# Fitting a minibinder to a putative bacterial pterin-4-alpha-carbinolamine dehydratase

A tyrosine on one helix marked the binding site of the target, a putative bacterial pterin-4-alpha-carbinolamine dehydratase. The site also took in more of that helix, a neighbouring strand and several loop residues. The binder was a 92-residue miniprotein.

Target sequence: MTSLSKQSCEPCRSDSTPLKEEEISTLLSQIPDWERVVTDGTPRLRRSFSFEGYPPCLDFANRVGAIAEEEDHHPQLIIEWGKVTVLWWTHTINGLHRNDFILAARCDEIYQQNR

Starting binder sequence: DDDRYVYYFVAVYIDDDGNAVVRVSRFAIDKDGDIYRGDVVMRFKNPDIDVVAFFDDEDETLYVIVRDGNEYYVVAIDDDGNIRFFSFRDDR

Nothing here was made or assayed, so all structures and binding effects are predictions.

In the starting model, binder strand 3 paired with the target strand at Leu77 and Ile79, while binder strands 6 and 7 faced the helix bearing the tyrosine, Tyr54. Each round was compared with the reference, the best design up to that point. All substitutions were in the binder.

## Round 1

With phenylalanine in place of Val41 and valine in place of Lys45, predicted affinity was about the same. On strand 3, Phe41 kept the backbone hydrogen bonds to target Leu77 and Ile79, still rested on Ile78, and also reached Gln76. Loop residue 45 lost its contact with target Trp81. These changes either mattered little or cancelled, and neither was kept.

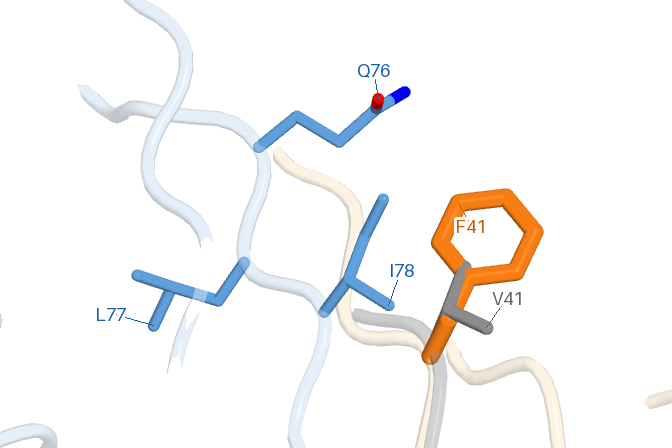
Phenylalanine in place of Val41 near Gln76, Leu77 and Ile78, with the old side chain gray, the new one orange and target residues blue. These views use one predicted model apiece and draw its polar contacts as dashes; the text follows the consensus of the predictions, so the two can differ.

## Round 2

Aspartate in place of Tyr73 was predicted to bind far worse. The tyrosine, on strand 6, had lain against target Tyr54 and Leu58, whereas the variant could not be placed reliably. A short, charged side chain was probably a poor cover for that hydrophobic patch.

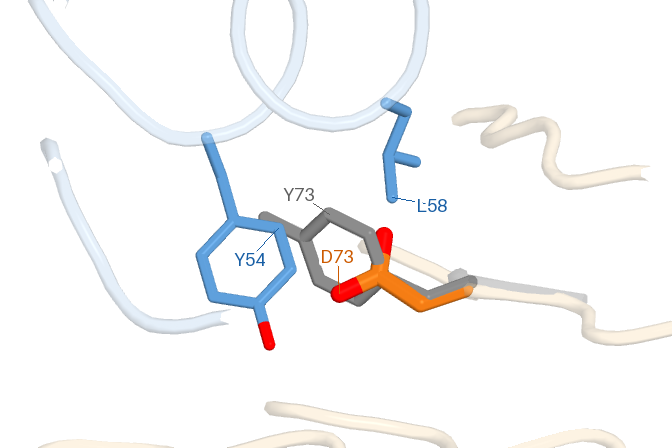
Aspartate in place of Tyr73, overlaid on the reference pose near target Tyr54 and Leu58.

## Round 3

Asparagine in place of Arg37 and glutamine in place of Gly81 left computed binding essentially unchanged. Arg37, on strand 3, had only grazed target His91; asparagine packed against it and formed a hydrogen bond. On strand 7, position 81 lost a faint contact with target His74, while binder Met42 gained one with Ile79. The new contacts brought no net benefit, and the reference stayed.

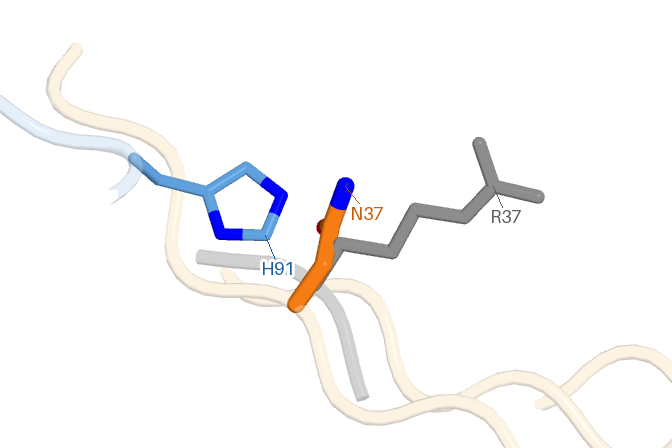
Asparagine in place of Arg37, beside target His91.

## Round 4

Putting lysine in place of both Ile83 and Arg84 sent computed binding sharply down. These strand 7 residues had brushed target Asn62 and formed a salt bridge with Glu69, respectively. The variant had no dependable binding pose. Since lysine preserved the charge at 84, the new charge at 83 was a plausible culprit, but the effects could not be separated.

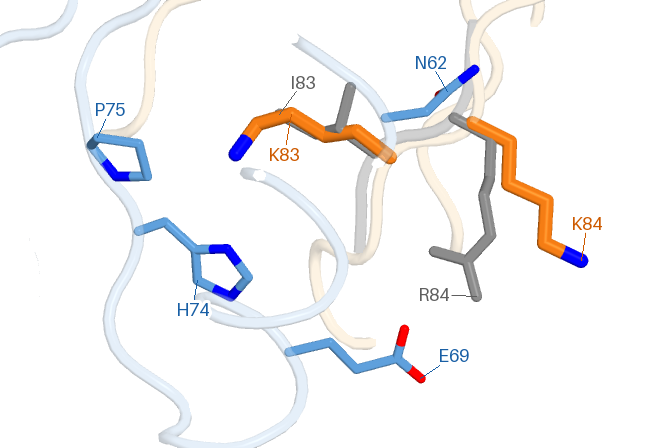
Lysines in place of Ile83 and Arg84, overlaid on the reference pose near target Asn62, Glu69, His74 and Pro75.

## Round 5

The modelled interface deteriorated with methionine in place of Tyr73. Methionine still touched target Tyr54 and Leu58, but binder Met42 lost its contact with Tyr54. Hydrophobic character seemed to make the loss milder than with aspartate, although a flexible chain may have supported this cluster less well than a flat ring.

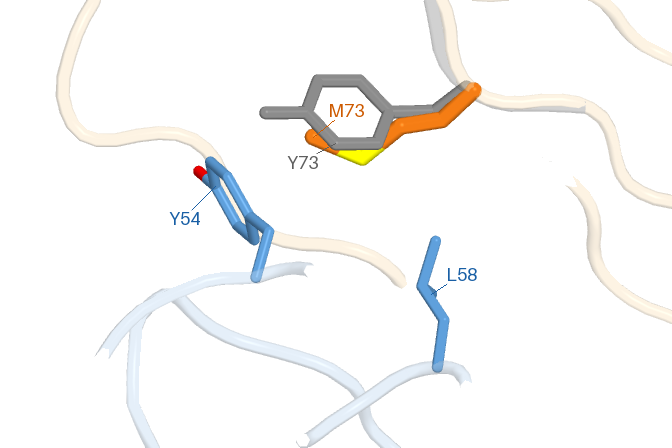
Methionine in place of Tyr73, near target Tyr54 and Leu58.

## Round 6

Leucine in place of Phe44 was predicted to destabilize the complex. Both side chains, on strand 3, packed against target Tyr54, and the variant even added a hydrogen bond from binder Asn82 to target His74. The contacts alone did not explain the loss; the broader aromatic face may have suited Tyr54 better.

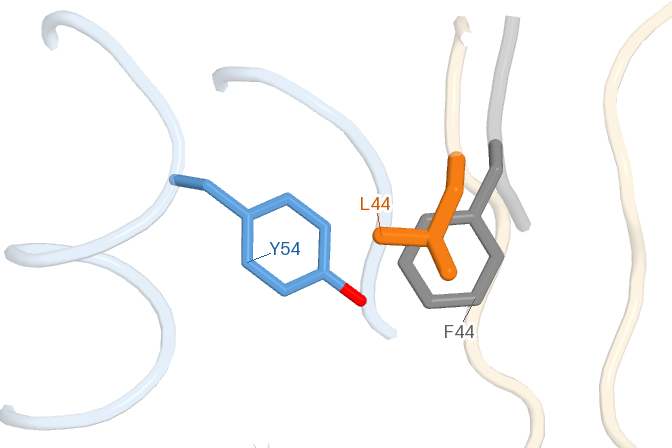
Leucine in place of Phe44, beside target Tyr54.

## Round 7

For alanine in place of Val41 and aspartate in place of Phe85, predicted affinity was much lower. No convincing pose emerged. Val41 had paired with the target strand, while Phe85, on strand 7, had nestled among target Leu58, Ala61, Asn62, Leu77 and Ile79. Burying a carboxylate in that largely nonpolar hollow was the likelier problem, though the alanine could have contributed.

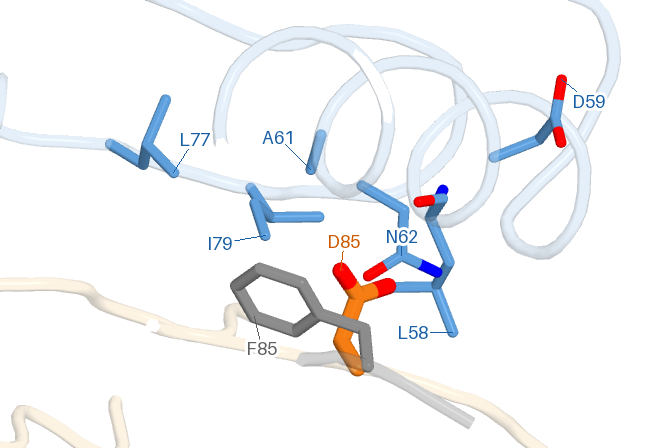
Aspartate in place of Phe85, overlaid on the reference pose near target Leu58, Asp59, Ala61, Asn62, Leu77 and Ile79.

## Round 8

A variant with isoleucine in place of both Arg37 and Met42 was predicted to bind about as well as the reference. Ile37 packed against target His91, which arginine had scarcely reached. Position 42, also on strand 3, traded target Tyr54 for Ile79. A gain and a loss might have cancelled, and the pair was not adopted.

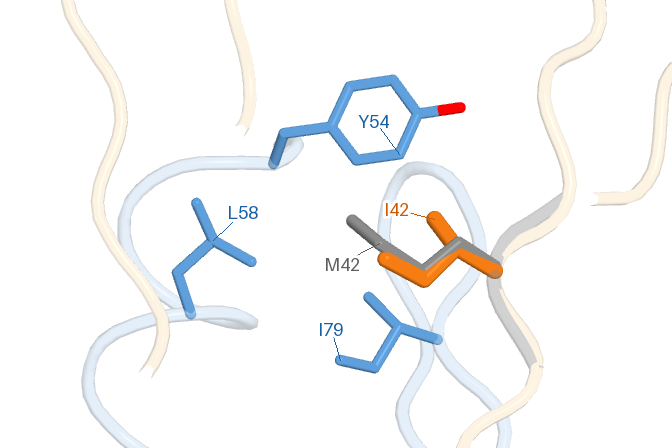
Isoleucine in place of Met42, near target Tyr54, Leu58 and Ile79.

## Round 9

Isoleucine in place of Val41, together with alanine in place of Tyr73, made the modelled interface deteriorate severely. The binder's position became uncertain. Isoleucine was a conservative change beside target Ile78, whereas alanine removed the ring that had covered Tyr54 and Leu58. The earlier losses at 73 pointed to the alanine, without proving it responsible.

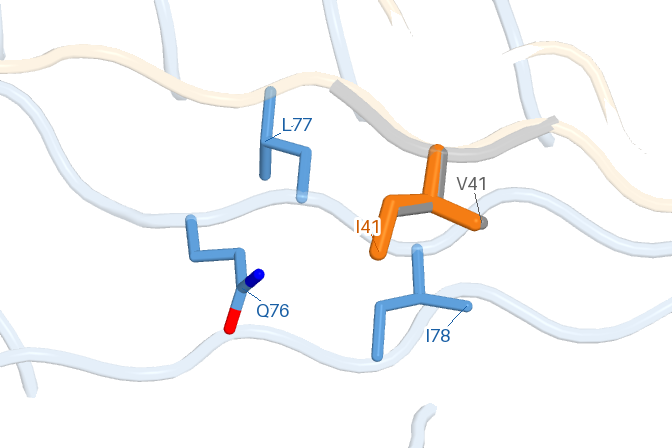
Isoleucine in place of Val41, near target Gln76, Leu77 and Ile78.

## Round 10

Computed binding went down with glutamine in place of Asn82 and arginine in place of Phe86, both on strand 7. Position 82 still lay against target Glu69, and position 86 remained at the fringe of Leu58. The unchanged contacts offered no explanation, and neither substitution could be singled out.

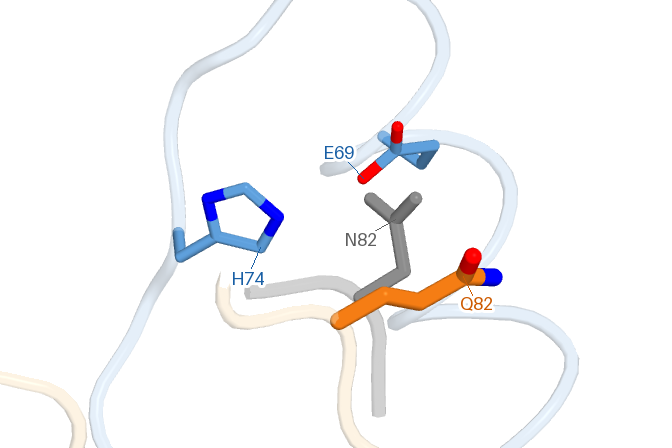
Glutamine in place of Asn82, near target Glu69 and His74.

## Round 11

Proline in place of Ser87 was predicted to bind worse. The serine's slight contact with target Leu58 disappeared, while binder Asn82 gained a hydrogen bond to target His74. Proline lacks a backbone amide hydrogen and restricts the chain, so it may have distorted strand 7.

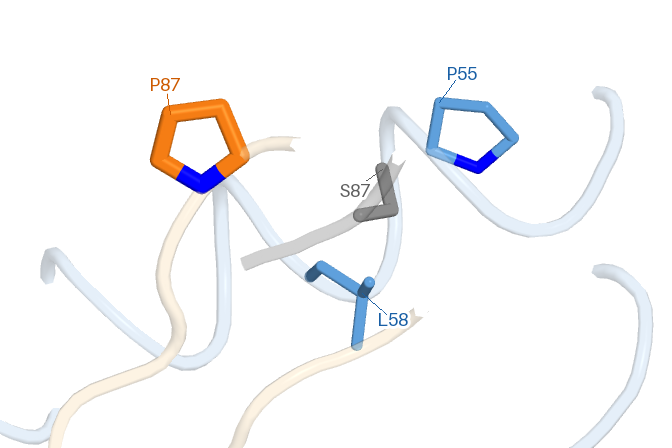
Proline in place of Ser87, near target Pro55 and Leu58.

## Round 12

Serine in place of Val41 had no clear effect on predicted affinity. It kept the backbone hydrogen bonds to target Leu77 and Ile79 and the contact with Ile78. Binder Arg43 now touched Ile78 too, while binder Asp39 lost its hydrogen bond to Gln76. Tolerance of both serine and, earlier, phenylalanine suggested that position 41 worked mainly through its backbone. Valine was retained.

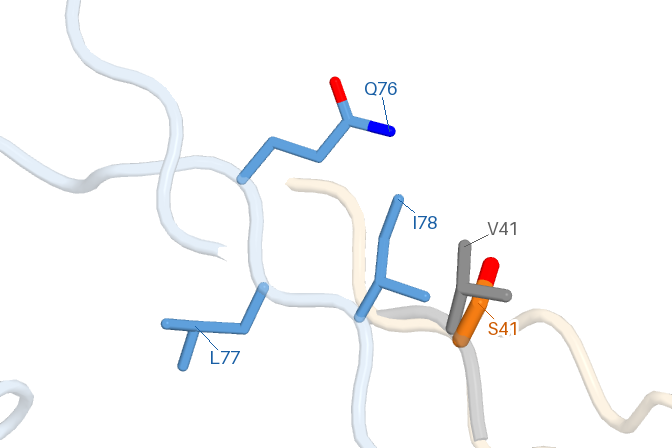
Serine in place of Val41, near target Gln76, Leu77 and Ile78.

## Round 13

With leucine in place of Val40, predicted affinity was lower. Valine, on strand 3, had hardly met target Leu77; leucine packed against both Leu77 and Ile79, and the hydrogen bond from binder Asn82 to target His74 reappeared. The added contacts did not account for the result. Perhaps losing a beta-branched residue, a type that favors strands, outweighed them.

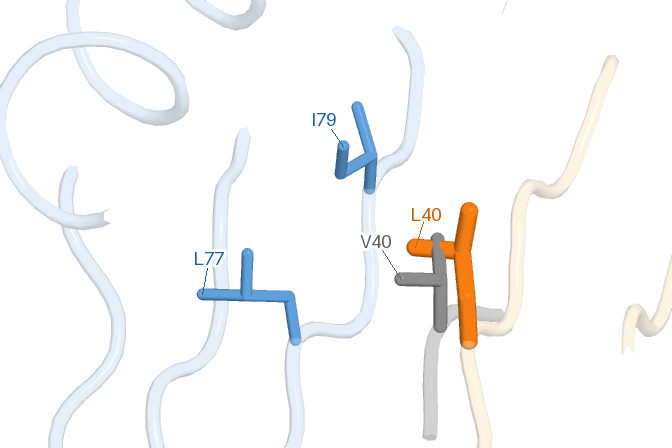
Leucine in place of Val40, near target Leu77 and Ile79.

## Round 14

Isoleucine in place of Arg37, this time alone, was predicted to stabilize the complex. It replaced a glancing contact with firmer packing on target His91. A compact hydrophobic side chain probably suited the histidine ring and the binder strand better than a long, charged one. The result also implied that Ile42 had offset this gain in round 8. This variant became the reference.

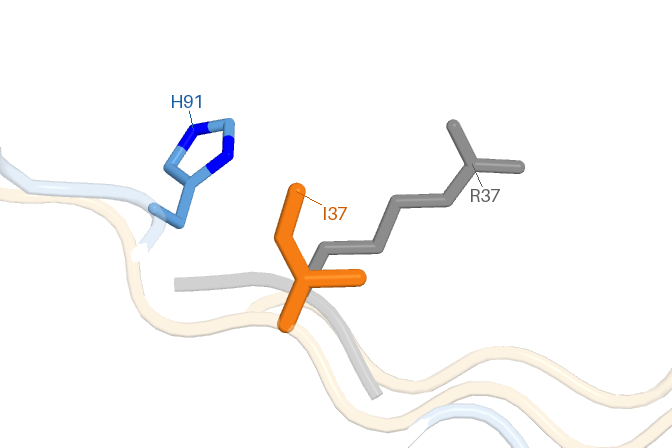
Isoleucine in place of Arg37, beside target His91.

## Round 15

Computed binding fell steeply with glutamine in place of Tyr73. Glutamine still touched target Tyr54 but no longer Leu58, and the backbone of binder Arg43 lost its hydrogen bond to Tyr54. Binder Lys45 picked up a contact with target Trp81. Even without a charge, a polar side chain seemed unable to replace the ring's broad nonpolar surface.

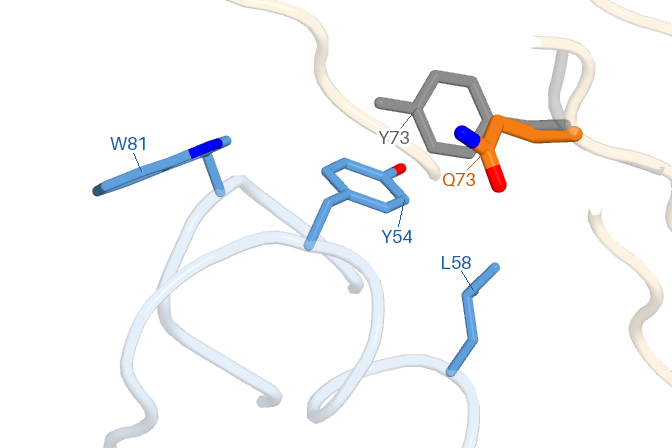
Glutamine in place of Tyr73, near target Tyr54, Leu58 and Trp81.

## Round 16

Alanine in place of Met42 and aspartate in place of Arg84 were together predicted to destabilize the complex greatly. The model gave no trustworthy placement. Alanine removed the side chain that had rested on target Tyr54, and aspartate put a negative charge where arginine had paired with target Glu69. Lost packing, repulsion or both could have been responsible.

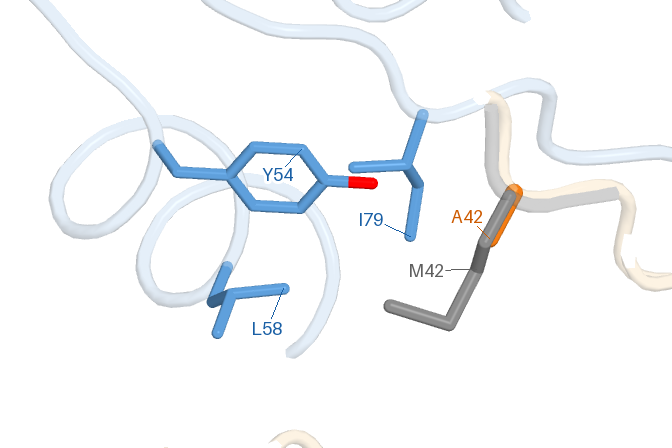
Alanine in place of Met42, near target Tyr54, Leu58 and Ile79.

## Round 17

The design with asparagine in place of Phe85 was predicted to bind far worse. It found no reliable pose. Here the loss could be assigned to position 85 alone, where a small amide probably left the hollow around target Leu58, Ala61, Leu77 and Ile79 unfilled and its own polar groups unsatisfied.

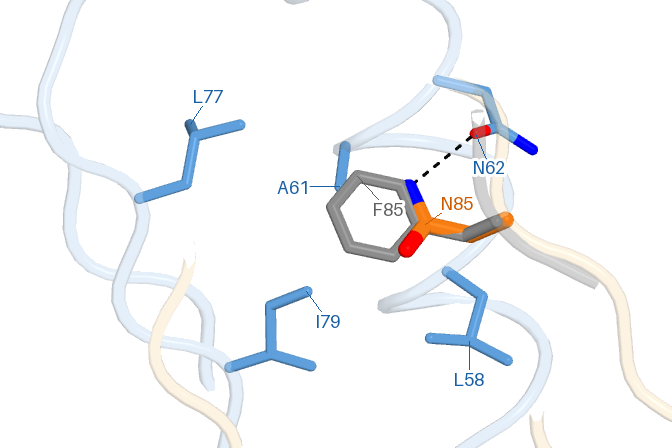
Asparagine in place of Phe85, near target Leu58, Ala61, Asn62, Leu77 and Ile79.

## Round 18

With isoleucine in place of Val40 and leucine in place of Phe85, the modelled interface improved. Ile40, like valine, only skimmed target Leu77 and Ile79. Leu85 kept the packing on Leu58 and Asn62 and the backbone hydrogen bond to Asn62, but no longer reached Ala61, Leu77 or Ile79.

Elsewhere, binder Arg4 formed a salt bridge with target Asp72, binder Asp39 added a backbone hydrogen bond to Pro75, and binder Ile83 settled on Gly65. The bridge from binder Arg84 to Glu69 was lost. A smaller but still hydrophobic residue at 85 may have let the binder reseat, though neither substitution was tested alone. Both entered the reference.

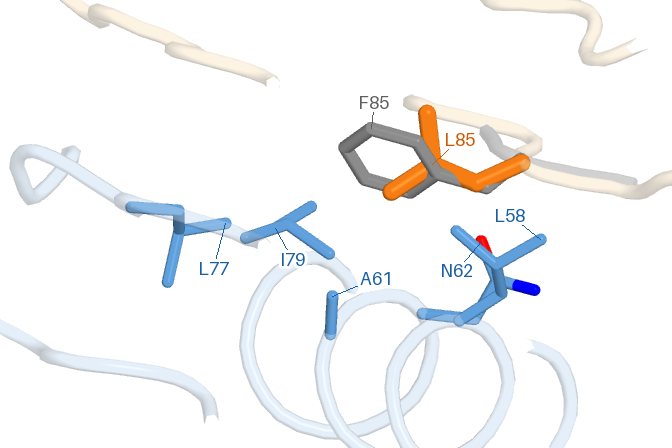
Leucine in place of Phe85, near target Leu58, Ala61, Asn62, Leu77 and Ile79.

## Round 19

Tryptophan in place of Asn19 and phenylalanine in place of Gly38 raised computed binding. On strand 2, Asn19 had made no lasting target contact, whereas tryptophan lay against Glu80, taking over packing previously supplied by binder Arg43. On strand 3, Gly38 had only brushed target His74 and Pro75; phenylalanine packed on both and on Leu77. The rings probably covered unused surface, but their shares of the gain were unknown. Both were kept.

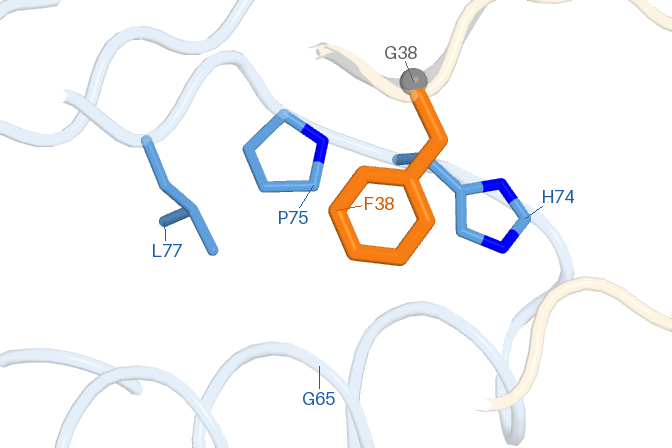
Phenylalanine in place of Gly38, near target Gly65, His74, Pro75 and Leu77.

## The resulting design

The round 19 variant was the best overall, carrying Trp19, Ile37, Phe38, Ile40 and Leu85. It was predicted to bind far better than the starting design, and its interface was modelled with confidence.

Final binder sequence: DDDRYVYYFVAVYIDDDGWAVVRVSRFAIDKDGDIYIFDIVMRFKNPDIDVVAFFDDEDETLYVIVRDGNEYYVVAIDDDGNIRLFSFRDDR

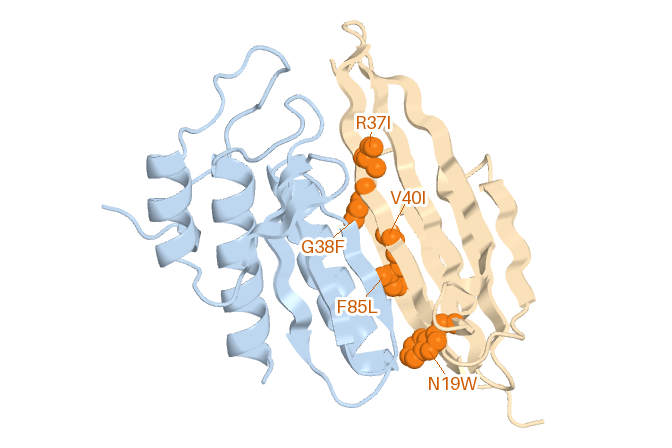
The whole final complex, with the target pale blue, the binder pale orange and side chains that differ from the start as orange spheres.

## What the predictions favored for this target

The predictions favored a binder strand paired with the target backbone at Pro75, Leu77 and Ile79, through binder positions 39, 41 and 43, with latitude in the side chain at 41. Around target Tyr54 they favored the aromatic rings of binder Tyr73 and Phe44, together with Met42. Binder position 85 called for a sizeable hydrophobic residue against the helix at Leu58 and Asn62.

Further gains in predicted binding came from nonpolar packing. Binder Ile37 on target His91 helped by itself, while Phe38 over His74, Pro75 and Leu77 and Trp19 on Glu80 were favored as a pair, as were Ile40 and Leu85. Salt bridges from binder Arg4 to Asp72 and Arg43 to Glu80 accompanied the final model, whereas the one to Glu69 appeared dispensable.

The predictions argued against small or polar replacements at binder positions 73 and 85, methionine at 73, leucine at 40 or 44, and proline at 87. Charge changes along strand 7 also warranted caution, though they were tried only in combinations.